Student: The target is the bacterial phosphohistidine phosphatase SixA, and the binder is an 80-residue miniprotein.
Target sequence: MLLYLFRHGVAIDPADPECPPDAERPLTREGIEKTRLAARGLRKLGVKPDLILSSPLVRAIETAEIVARELGWAKEKIHRTAALEPDSDPAELLKELARLKKESVLCAGHAPHLDELIARAVGVRVAFTGLKKAGAACLEFASPASSRGVLLWLLPPKVLRQLEG
Starting binder sequence: GLLAFAEVPDPDGGRVIGALFFLKKYLENPPSLERVKRTLRIIAERLGVVRVKAPSGKVIEITPENVDEAFEEVVEELEQ

This is the structural model for those sequences.
């Protein structure tokens, strides 16, 4: 199984006086555009997920919708899971992925949860990555039932945005 | 595992942002090795050069013209 992890794009600042409740914070205009360009980079890399999972938070859903559109995926096929929420246990997402038996999955989520997920998936006790907003990582698992994988790449948003002209 | 750090030109004149690759584990899985090589080729073709820093501190430059030879050198650095 190929697992793509995508950190949501730039959302409205929590200190903004017009900021809605945290779960409802939308992407900024710049966040939308940079996420779109990063998603085009994923398309250039040949990223073709069988399933898109998202945290239910608005900024993650909006990110997943942008990524889905750029990859030619119907947004109605985006599935929401609480296991991608910022405070969720990474082990719960790994169990969910193992049950899905998909060949490739893209997950839209949050830091530090995604960095903790990477660490657990590769068998490291302490997170060692810093996935940026609208950045992505790719992990490979030997089988869908395996909770142990390898990190193939981690690409920051600046690199992703430059891959397709 | 081995961490490879890729360095590419930043069009804004800043420093290149690296990509992390765990290449040592890929020596036992040829399909994973080919995926990483293809990713590095695409980055090099678009951005001109990728610099891979091995754990020894050796820097290997990957260009569109040398990807096959340069990637073999990266694999050799992982094998020691």
């Amino acid at each position: 199984m190929l697992l793509y992890l995508f950190r949501h794009g730039v959302a409205i600042d929590p200190a903004d006086p017009e900021c809605p409740p945290d779960a409802e914070r939308p992407l900024t205009r710049e966040g939308i555009e940079k996420t779109r360009l990063a998603a085009r980079g994923l398309r250039k890399l040949g990223v073709k997920p069988d399933l898109i999972l998202s945290s239910p938070l608005v900024r993650a859903i909006e990110t997943a919708e942008i990524v889905a559109r750029e990859l030619g995926w119907a947004k109605e096929k985006i599935h929401r899971t609480a296991a991608l929420e910022p405070d969720s246990d990474p082990a719960e997402l790994l169990k969910e992925l193992a049950r899905l038996k998909k060949e490739s999955v893209l997950c839209a989520g949050h830091a530090p949860h995604l960095d903790e997920l990477i660490a657990r998936a590769v068998g490291v006790r302490v997170a060692f990555t810093g996935l940026k907003k609208a950045g992505a990582a790719c992990l490979e698992f030997a089988s869908p039932a395996s909770s142990r994988g390898v990190l193939l790449w981690l690409l920051p948003p600046k690199v992703l945005r430059q891959l397709e002209g | 595992g081995l961490l490879a750090f890729a360095e590419v030109p930043d069009p804004d004149g800043g420093r290149v942002i690296g990509a992390l690759f765990f290449l040592k584990k890929y020596l036992e899985n040829p399909p994973s090795l080919e995926r990483v090589k293809r990713t590095l080729r695409i980055i090099a073709e678009r951005l001109g050069v990728v610099r891979v820093k091995a754990p020894s501190g050796k820097v290997i430059e990957i260009t569109p013209e040398n990807v096959d030879e340069a990637f073999e050198e990266v694999v050799e650095e992982l094998e020691q």
Both the structures and the verdicts on binding here are computed, from predicted complexes and how good their interfaces look; nothing is measured. The first design combines I17D, F21I and I43T. In the starting binder, Ile17 on strand 2 packs against target Pro156, Phe21 on the same strand just grazes target Leu151 and Leu152, and Ile43 on helix 2 packs against target Leu155. Would you expect the three together to destabilise the binder–target complex?

Tutor: Yes, the complex is likely destabilised. Asp17 hardly meets Pro156, and Thr43 shifts to target Leu163, while Ile21 does pack on Leu151 and Leu154. Putting an acid and a smaller, more polar side chain among greasy target residues probably costs more than Ile21 returns, though the trio can't be split. The starting binder stays the best design so far.

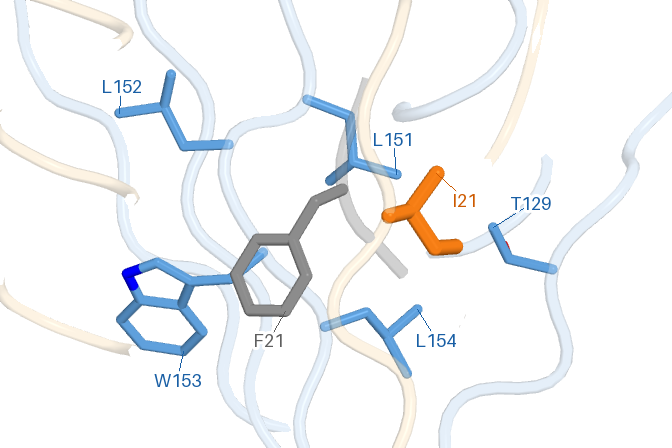
F21I, with the old side chain in gray, the new one in orange and target residues Leu151, Leu152, Trp153 and Leu154 in blue. Dashes in these pictures mark polar contacts in a single prediction; only those that persist from model to model count as bonds in the text.

Student: Next, S32Y, R35Y and R46M, all on helix 2. Ser32 hydrogen-bonds to target Glu140, Arg35 forms a salt bridge with Glu140 and packs on Leu2 and Leu152, and Arg46 packs on Leu163. If it isn't too much trouble, could you let me know whether this set is likely to hurt the interaction with the target?

Tutor: Yes, it likely hurts it, and badly. The prediction no longer settles on one way of docking, so new contacts can't be read. A likely factor is that tyrosine has no positive charge to offer Glu140, but the three replacements are not separated. None is kept.

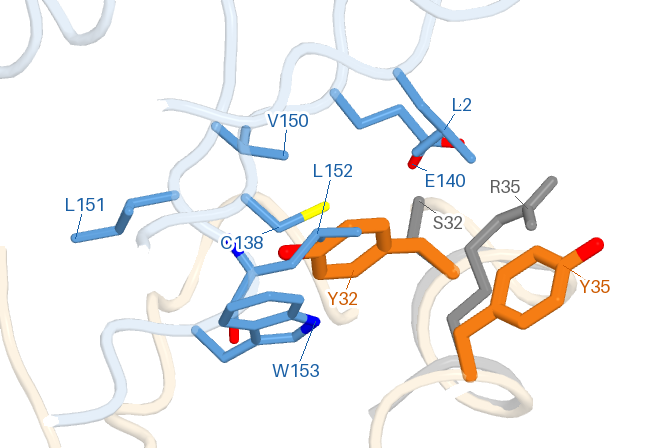
S32Y and R35Y laid onto the earlier design's pose, near target residues Leu2, Glu140 and Leu152.

Student: Take I43F alone. Ile43 packs on target Leu155. Sort it into one of three bins: stronger binder, weaker binder, or no change.

Tutor: Weaker binder, by a wide predicted margin. The docking itself becomes uncertain. Phenylalanine is just as greasy but larger, so the space here is probably too tight for a ring. Ile43 stays.

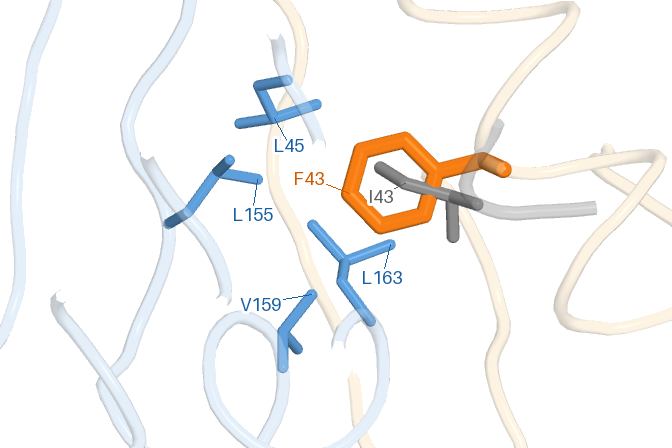
I43F, near target residues Leu45, Leu155, Val159 and Leu163.

Student: Now Y26I on helix 1. Tyr26 packs on target Val150 and Leu152, and its side chain hydrogen-bonds to the backbone of Leu151 and Leu152. Does Y26I render the binder less effective at binding the target?

Tutor: No, more effective, according to the prediction. Ile26 gives up the hydrogen bonds but still packs on Val150 and Leu152. Perhaps a purely greasy side chain suits these neighbours better than one with a polar hydroxyl. Y26I is carried forward, giving a new best design so far.

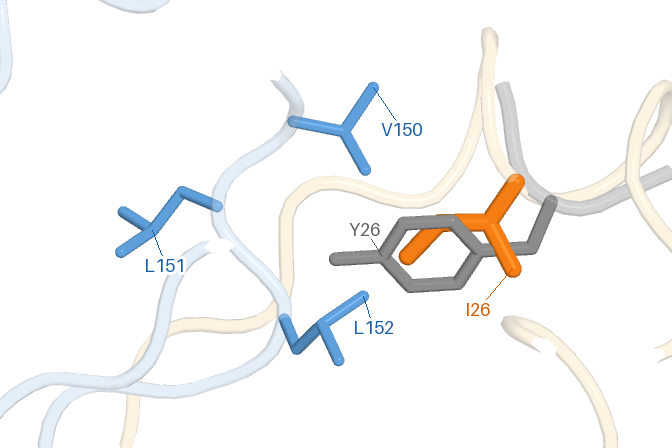
Y26I, near target residues Val150, Leu151 and Leu152.

Student: With Ile26 in place, consider R46L. Arg46 packs on target Leu163 and Lys44, although it and Lys44 carry like charges. Should I prioritize R46L when choosing which binders to make?

Tutor: No, deprioritize it; predicted binding falls. Leu46 keeps Leu163, and binder residues Ile43 and Leu47 now reach it too, but Asp12 loses its salt bridge with target Lys158. Removing the like charge brings no visible benefit, and the contacts don't fully explain the drop. Arg46 stays.

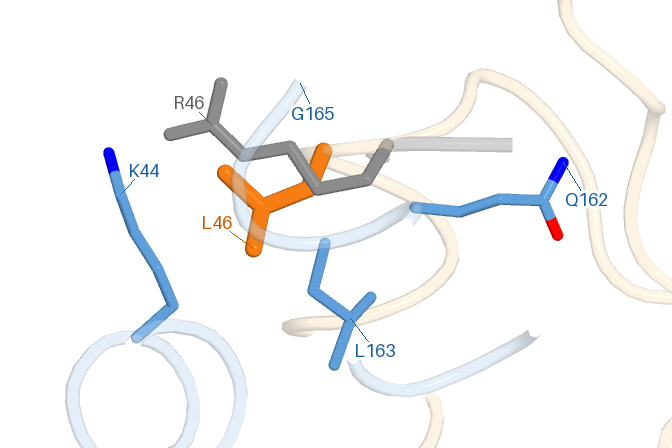
R46L, near target residues Lys44, Gln162 and Leu163.

Student: The next design joins L20F, F21E and T39S. Leu20 and Phe21, on strand 2, lightly touch target Leu152 and Trp153, with Leu20 also near Leu154 and Phe21 near Leu151. Thr39, on helix 2, packs on Trp153. Would you expect this trio to destabilise the complex?

Tutor: Yes, the complex is likely destabilised, and strongly. No trustworthy docking emerges. A negative charge at 21, beside leucines and a tryptophan, is a plausible culprit, but the trio doesn't isolate it. All three are dropped.

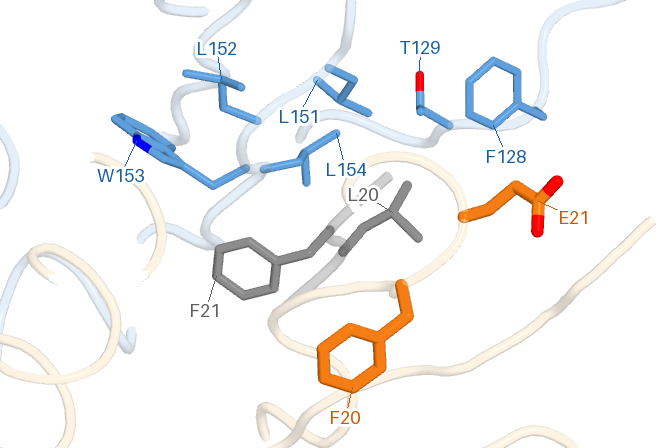
L20F and F21E laid onto the earlier design's pose, near target residues Leu151, Leu152, Trp153 and Leu154.

Student: What about F21R by itself, at that same lightly touching Phe21? If it isn't too much trouble, is it likely to hurt the interaction with the target?

Tutor: Yes, it likely hurts it. Arg21 finds no lasting contact on the target. Elsewhere, Arg46 gains a hydrogen bond to the backbone of target Glu164, while Asp10 loses its salt bridge with Lys158. A charged side chain probably has little to gain beside such greasy residues. Phe21 stays.

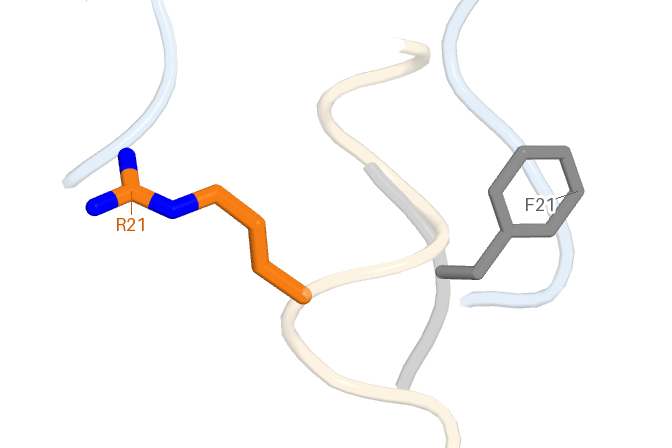
F21R, with the old binder laid onto the new pose and no target residue close enough to be drawn.

Student: Then A19M, K25L and I42M together. Ala19, on strand 2, skims target Leu154 and Leu155; Lys25, on helix 1, skims Val150; Ile42, on helix 2, packs on Leu45. Stronger binder, weaker binder, or no change?

Tutor: Weaker binder, by prediction. Yet Met19 packs on Leu155 and Val159, Leu25 still skims Val150, and Met42 still packs on Leu45. The contacts don't show why this loses, and no single replacement can be blamed. The best design so far is unchanged.

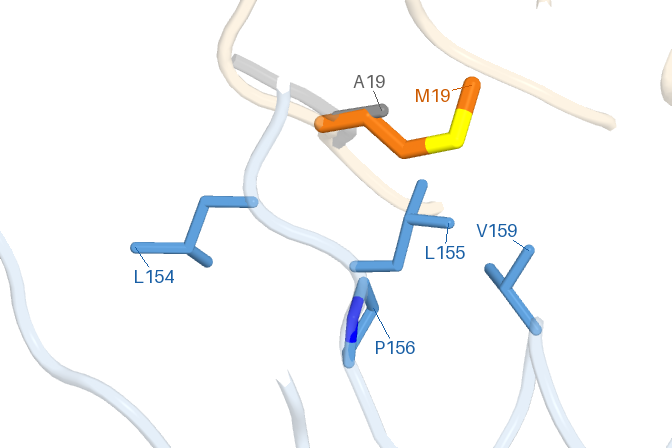
A19M, near target residues Leu154, Leu155 and Val159.

Student: Another trio: P11I, T39I and I42F. Pro11, in a loop, packs on target Gln162, Thr39 on Trp153 and Ile42 on Leu45. Does the set render the binder less effective at binding the target?

Tutor: Yes, far less effective, as modelled. The predicted docking falls apart. All three new side chains are bulkier or greasier, so crowding is possible, but which one matters is unknown. None is kept.

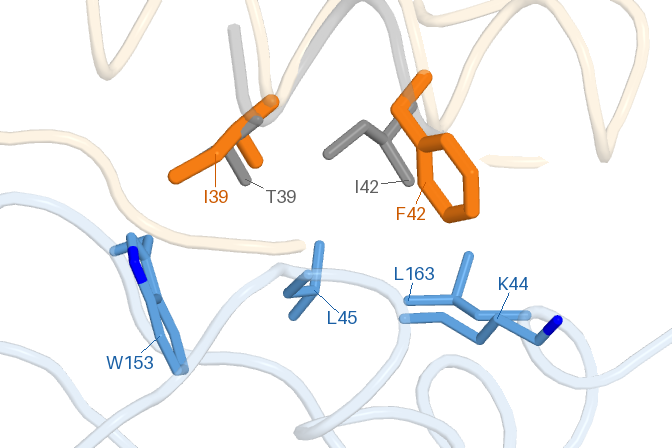
T39I and I42F, near target residues Lys44, Leu45, Trp153 and Leu163.

Student: Back to Ile43, which packs on target Leu155, now with I43Q. Should I prioritize it when choosing which binders to make?

Tutor: No, deprioritize it; predicted binding falls steeply, and the docking can't be pinned down. Glutamine is polar, and a polar side chain is probably a poor match for Leu155. Ile43 stays.

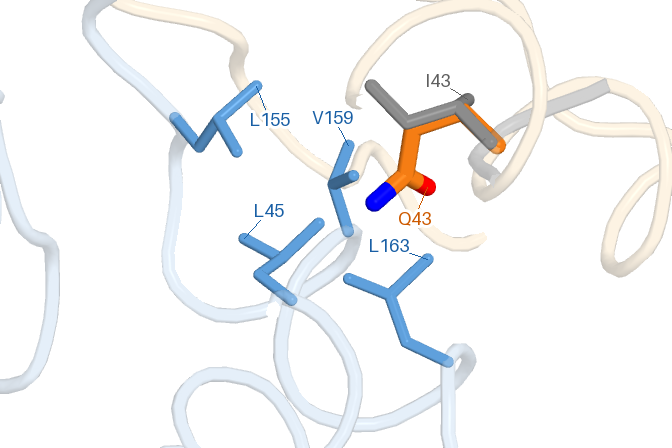
I43Q laid onto the earlier design's pose, near target residues Leu45, Leu155, Val159 and Leu163.

Student: And I43M, which keeps that spot greasy? Would you expect it to destabilise the complex?

Tutor: Yes, the complex is likely destabilised, though less than with Phe or Gln. Met43 packs on both Leu155 and Leu163, but the Asp12 salt bridge with Lys158 disappears. Methionine's longer, floppier chain may fit less well than compact isoleucine. Ile43 stays again.

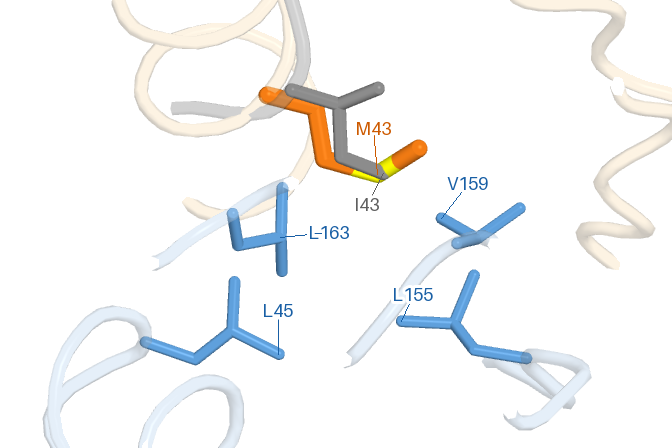
I43M, near target residues Leu155 and Leu163.

Student: At strand 2, I17V. In the best design so far, Ile17 lightly touches target Pro156 and Val159. Is it likely to hurt the interaction?

Tutor: No, the interaction probably stays the same. Val17 still grazes Pro156 but no longer reaches Val159. The two side chains are alike in character, and the contact was light to begin with. With no gain, Ile17 is retained.

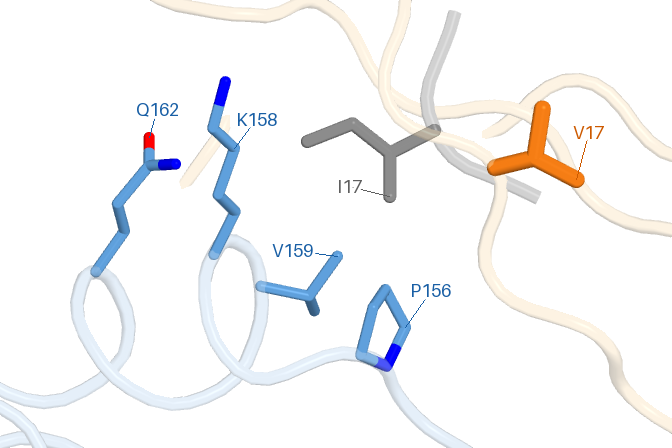
I17V, near target residues Pro156 and Val159.

Student: Sort V36Y into a bin: stronger, weaker, or no change. Val36, on helix 2, packs on target Leu152.

Tutor: Weaker binder, by a large predicted margin. Tyr36 still packs on Leu152, but Arg35 loses its own packing there, and Asp12 loses its salt bridge with Lys158. The bulky ring probably crowds its surroundings. Val36 stays.

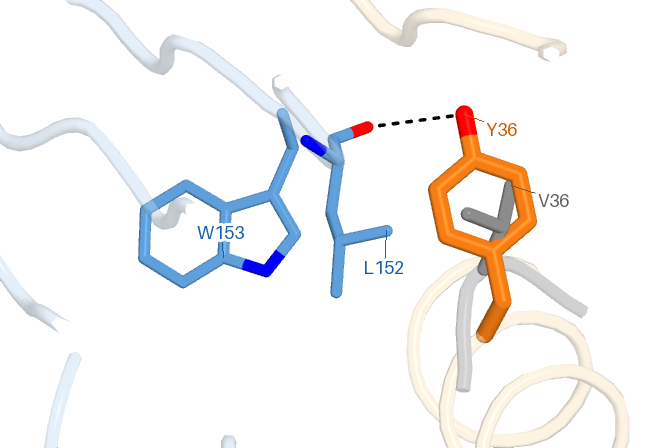
V36Y, near target residues Leu152 and Trp153.

Student: Now P9R, F21L and L47F together. Pro9, on strand 1, barely meets target Gln162; Phe21 lightly touches Leu151, Leu152 and Trp153; Leu47, on helix 2, packs on Gln162. Does this render the binder less effective?

Tutor: No, more effective, by prediction. Arg9 touches nothing steadily, Leu21 packs on Leu154 and pairs with it backbone to backbone, and Phe47 covers Val159 as well as Gln162. Some contacts go: Pro11 with Gln162, Asp12 with Lys158, Ile26 with Leu152. The broader greasy contact at 47 may help, but credit belongs to the trio. All three are carried forward.

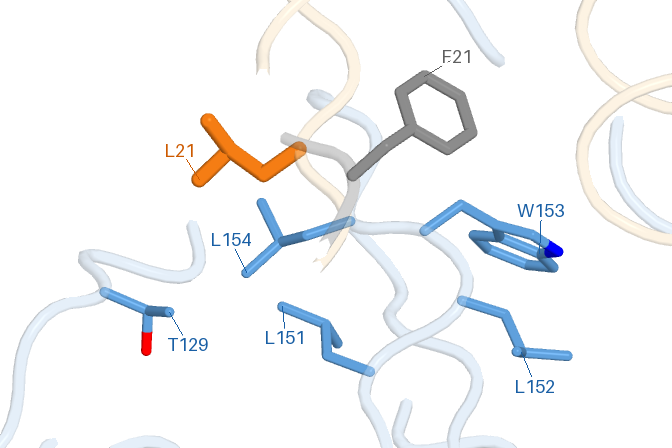
F21L, near target residues Leu151, Leu152, Trp153 and Leu154.

Student: On that new best design, should I prioritize L23D? Leu23, on strand 2, packs on target Val122, Val150 and Leu151, and pairs with Leu151 through the backbone.

Tutor: No particular reason; predicted binding is unchanged. Asp23 loses Val122 but keeps the other contacts, including the backbone pairing, which doesn't depend on the side chain and may explain the tolerance. An acid among greasy residues is still surprising here, so treat this one cautiously. Leu23 stays.

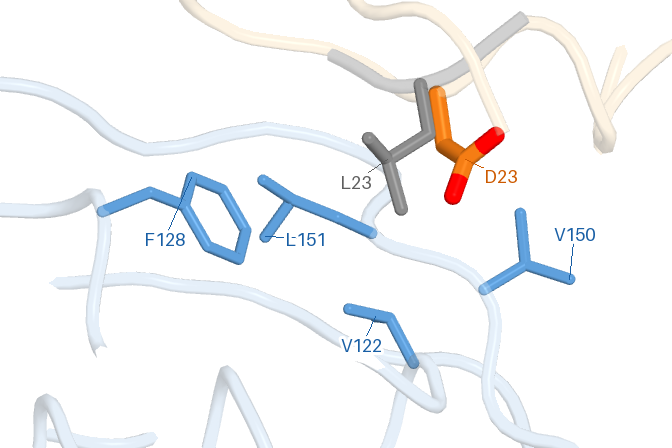
L23D, near target residues Val122, Val150 and Leu151.

Student: Then P11L, in the loop, where Pro11 now only brushes target Gln162. Would you expect it to destabilise the complex?

Tutor: No, the complex is likely stabilised. Leu11 packs on Gln162 and hydrogen-bonds to it through its own backbone. Asp10 gains a hydrogen bond to Gln162 too, while Arg46 stops packing there. Proline's backbone is less able to hydrogen-bond, which may be the difference. P11L is carried forward.

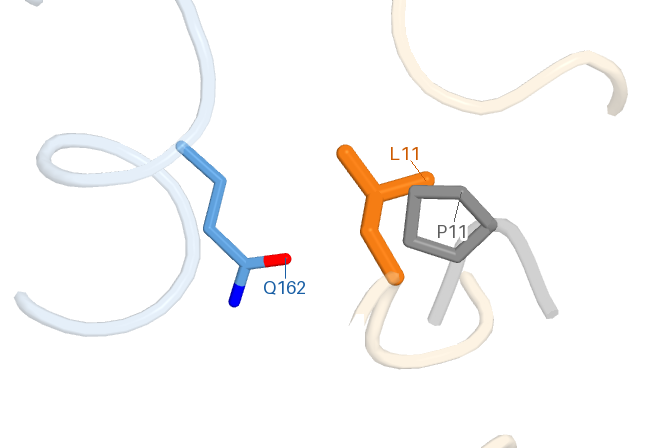
P11L, near target residue Gln162.

Student: What of G1M, at the loop that starts the chain? Gly1 has no steady contact with the target. Is the replacement likely to hurt the interaction?

Tutor: No, the interaction probably stays the same. Met1 packs on target Val124, and Leu21 packs on Leu154, yet the prediction doesn't improve. A contact from a loose chain end may be worth little. Gly1 stays.

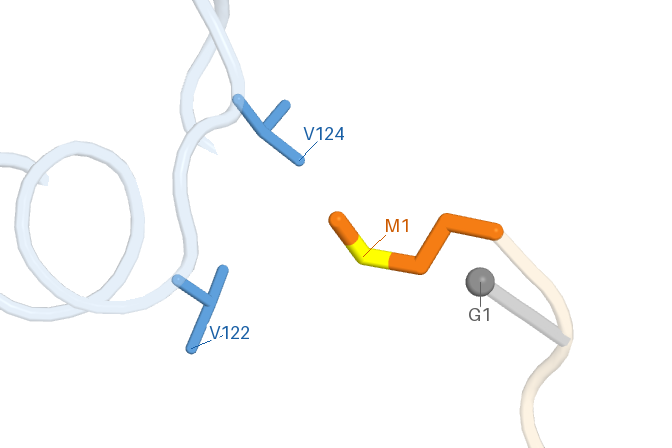
G1M, near target residues Val122 and Val124.

Student: And E7T on strand 1, where Glu7 also lacks steady contact? Stronger, weaker, or no change?

Tutor: No change, as predicted. Thr7 makes no steady contact either, so there is little at the interface to alter. Glu7 stays.

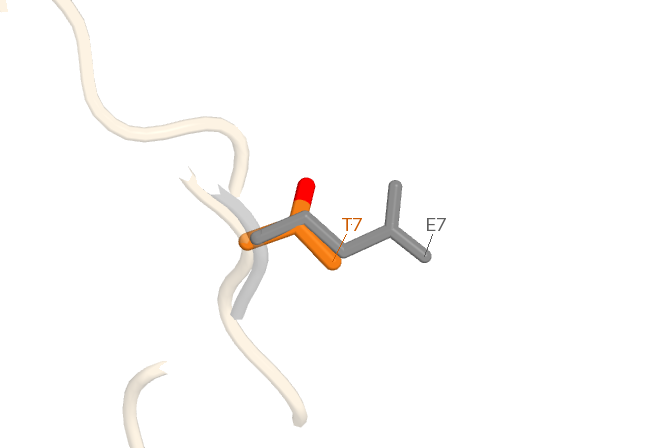
E7T, with no target residue close enough to be drawn.

Student: Which design ends up best?

Tutor: The one carrying Y26I, P9R, F21L, L47F and P11L, predicted to be far better than the starting binder.
Final binder sequence: GLLAFAEVRDLDGGRVIGALLFLKKILENPPSLERVKRTLRIIAERFGVVRVKAPSGKVIEITPENVDEAFEEVVEELEQ

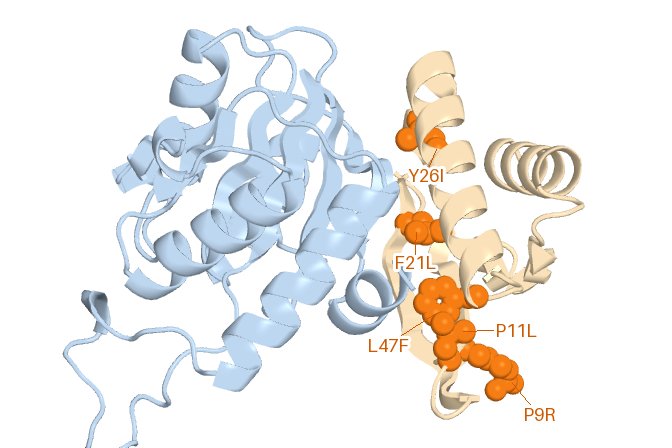
The whole final complex, target in pale blue and binder in pale orange, with the side chains that differ from the start as orange spheres.

Student: So what does this target want from a binder?

Tutor: The predictions favor a greasy helix 2 with charge at its edges. Position 43 wants isoleucine: Phe, Gln and Met each lose alone, and Thr loses in a group. Position 36 wants something small like valine, not tyrosine. Arg35 pairs with target Glu140, and Arg46 is better than leucine; keep both, though Arg35 was only replaced within a losing group. The same doubt covers Ser32, Thr39 and Ile42.

On helix 1, isoleucine at 26 beats tyrosine. On strand 2, avoid charge at 21; leucine is favored there, but it arrived alongside Phe47 and Arg9, so their shares are unknown. Position 17 accepts Ile or Val, and Asp appeared there only in a losing trio. Position 23 tolerates even Asp, perhaps because its backbone does much of the work. In the loop, leucine at 11 suits target Gln162 better than proline, while isoleucine there was tried only in a losing trio. Positions 1 and 7 matter little. Above all, more contacts don't guarantee a better prediction: Met43 gains one and still loses.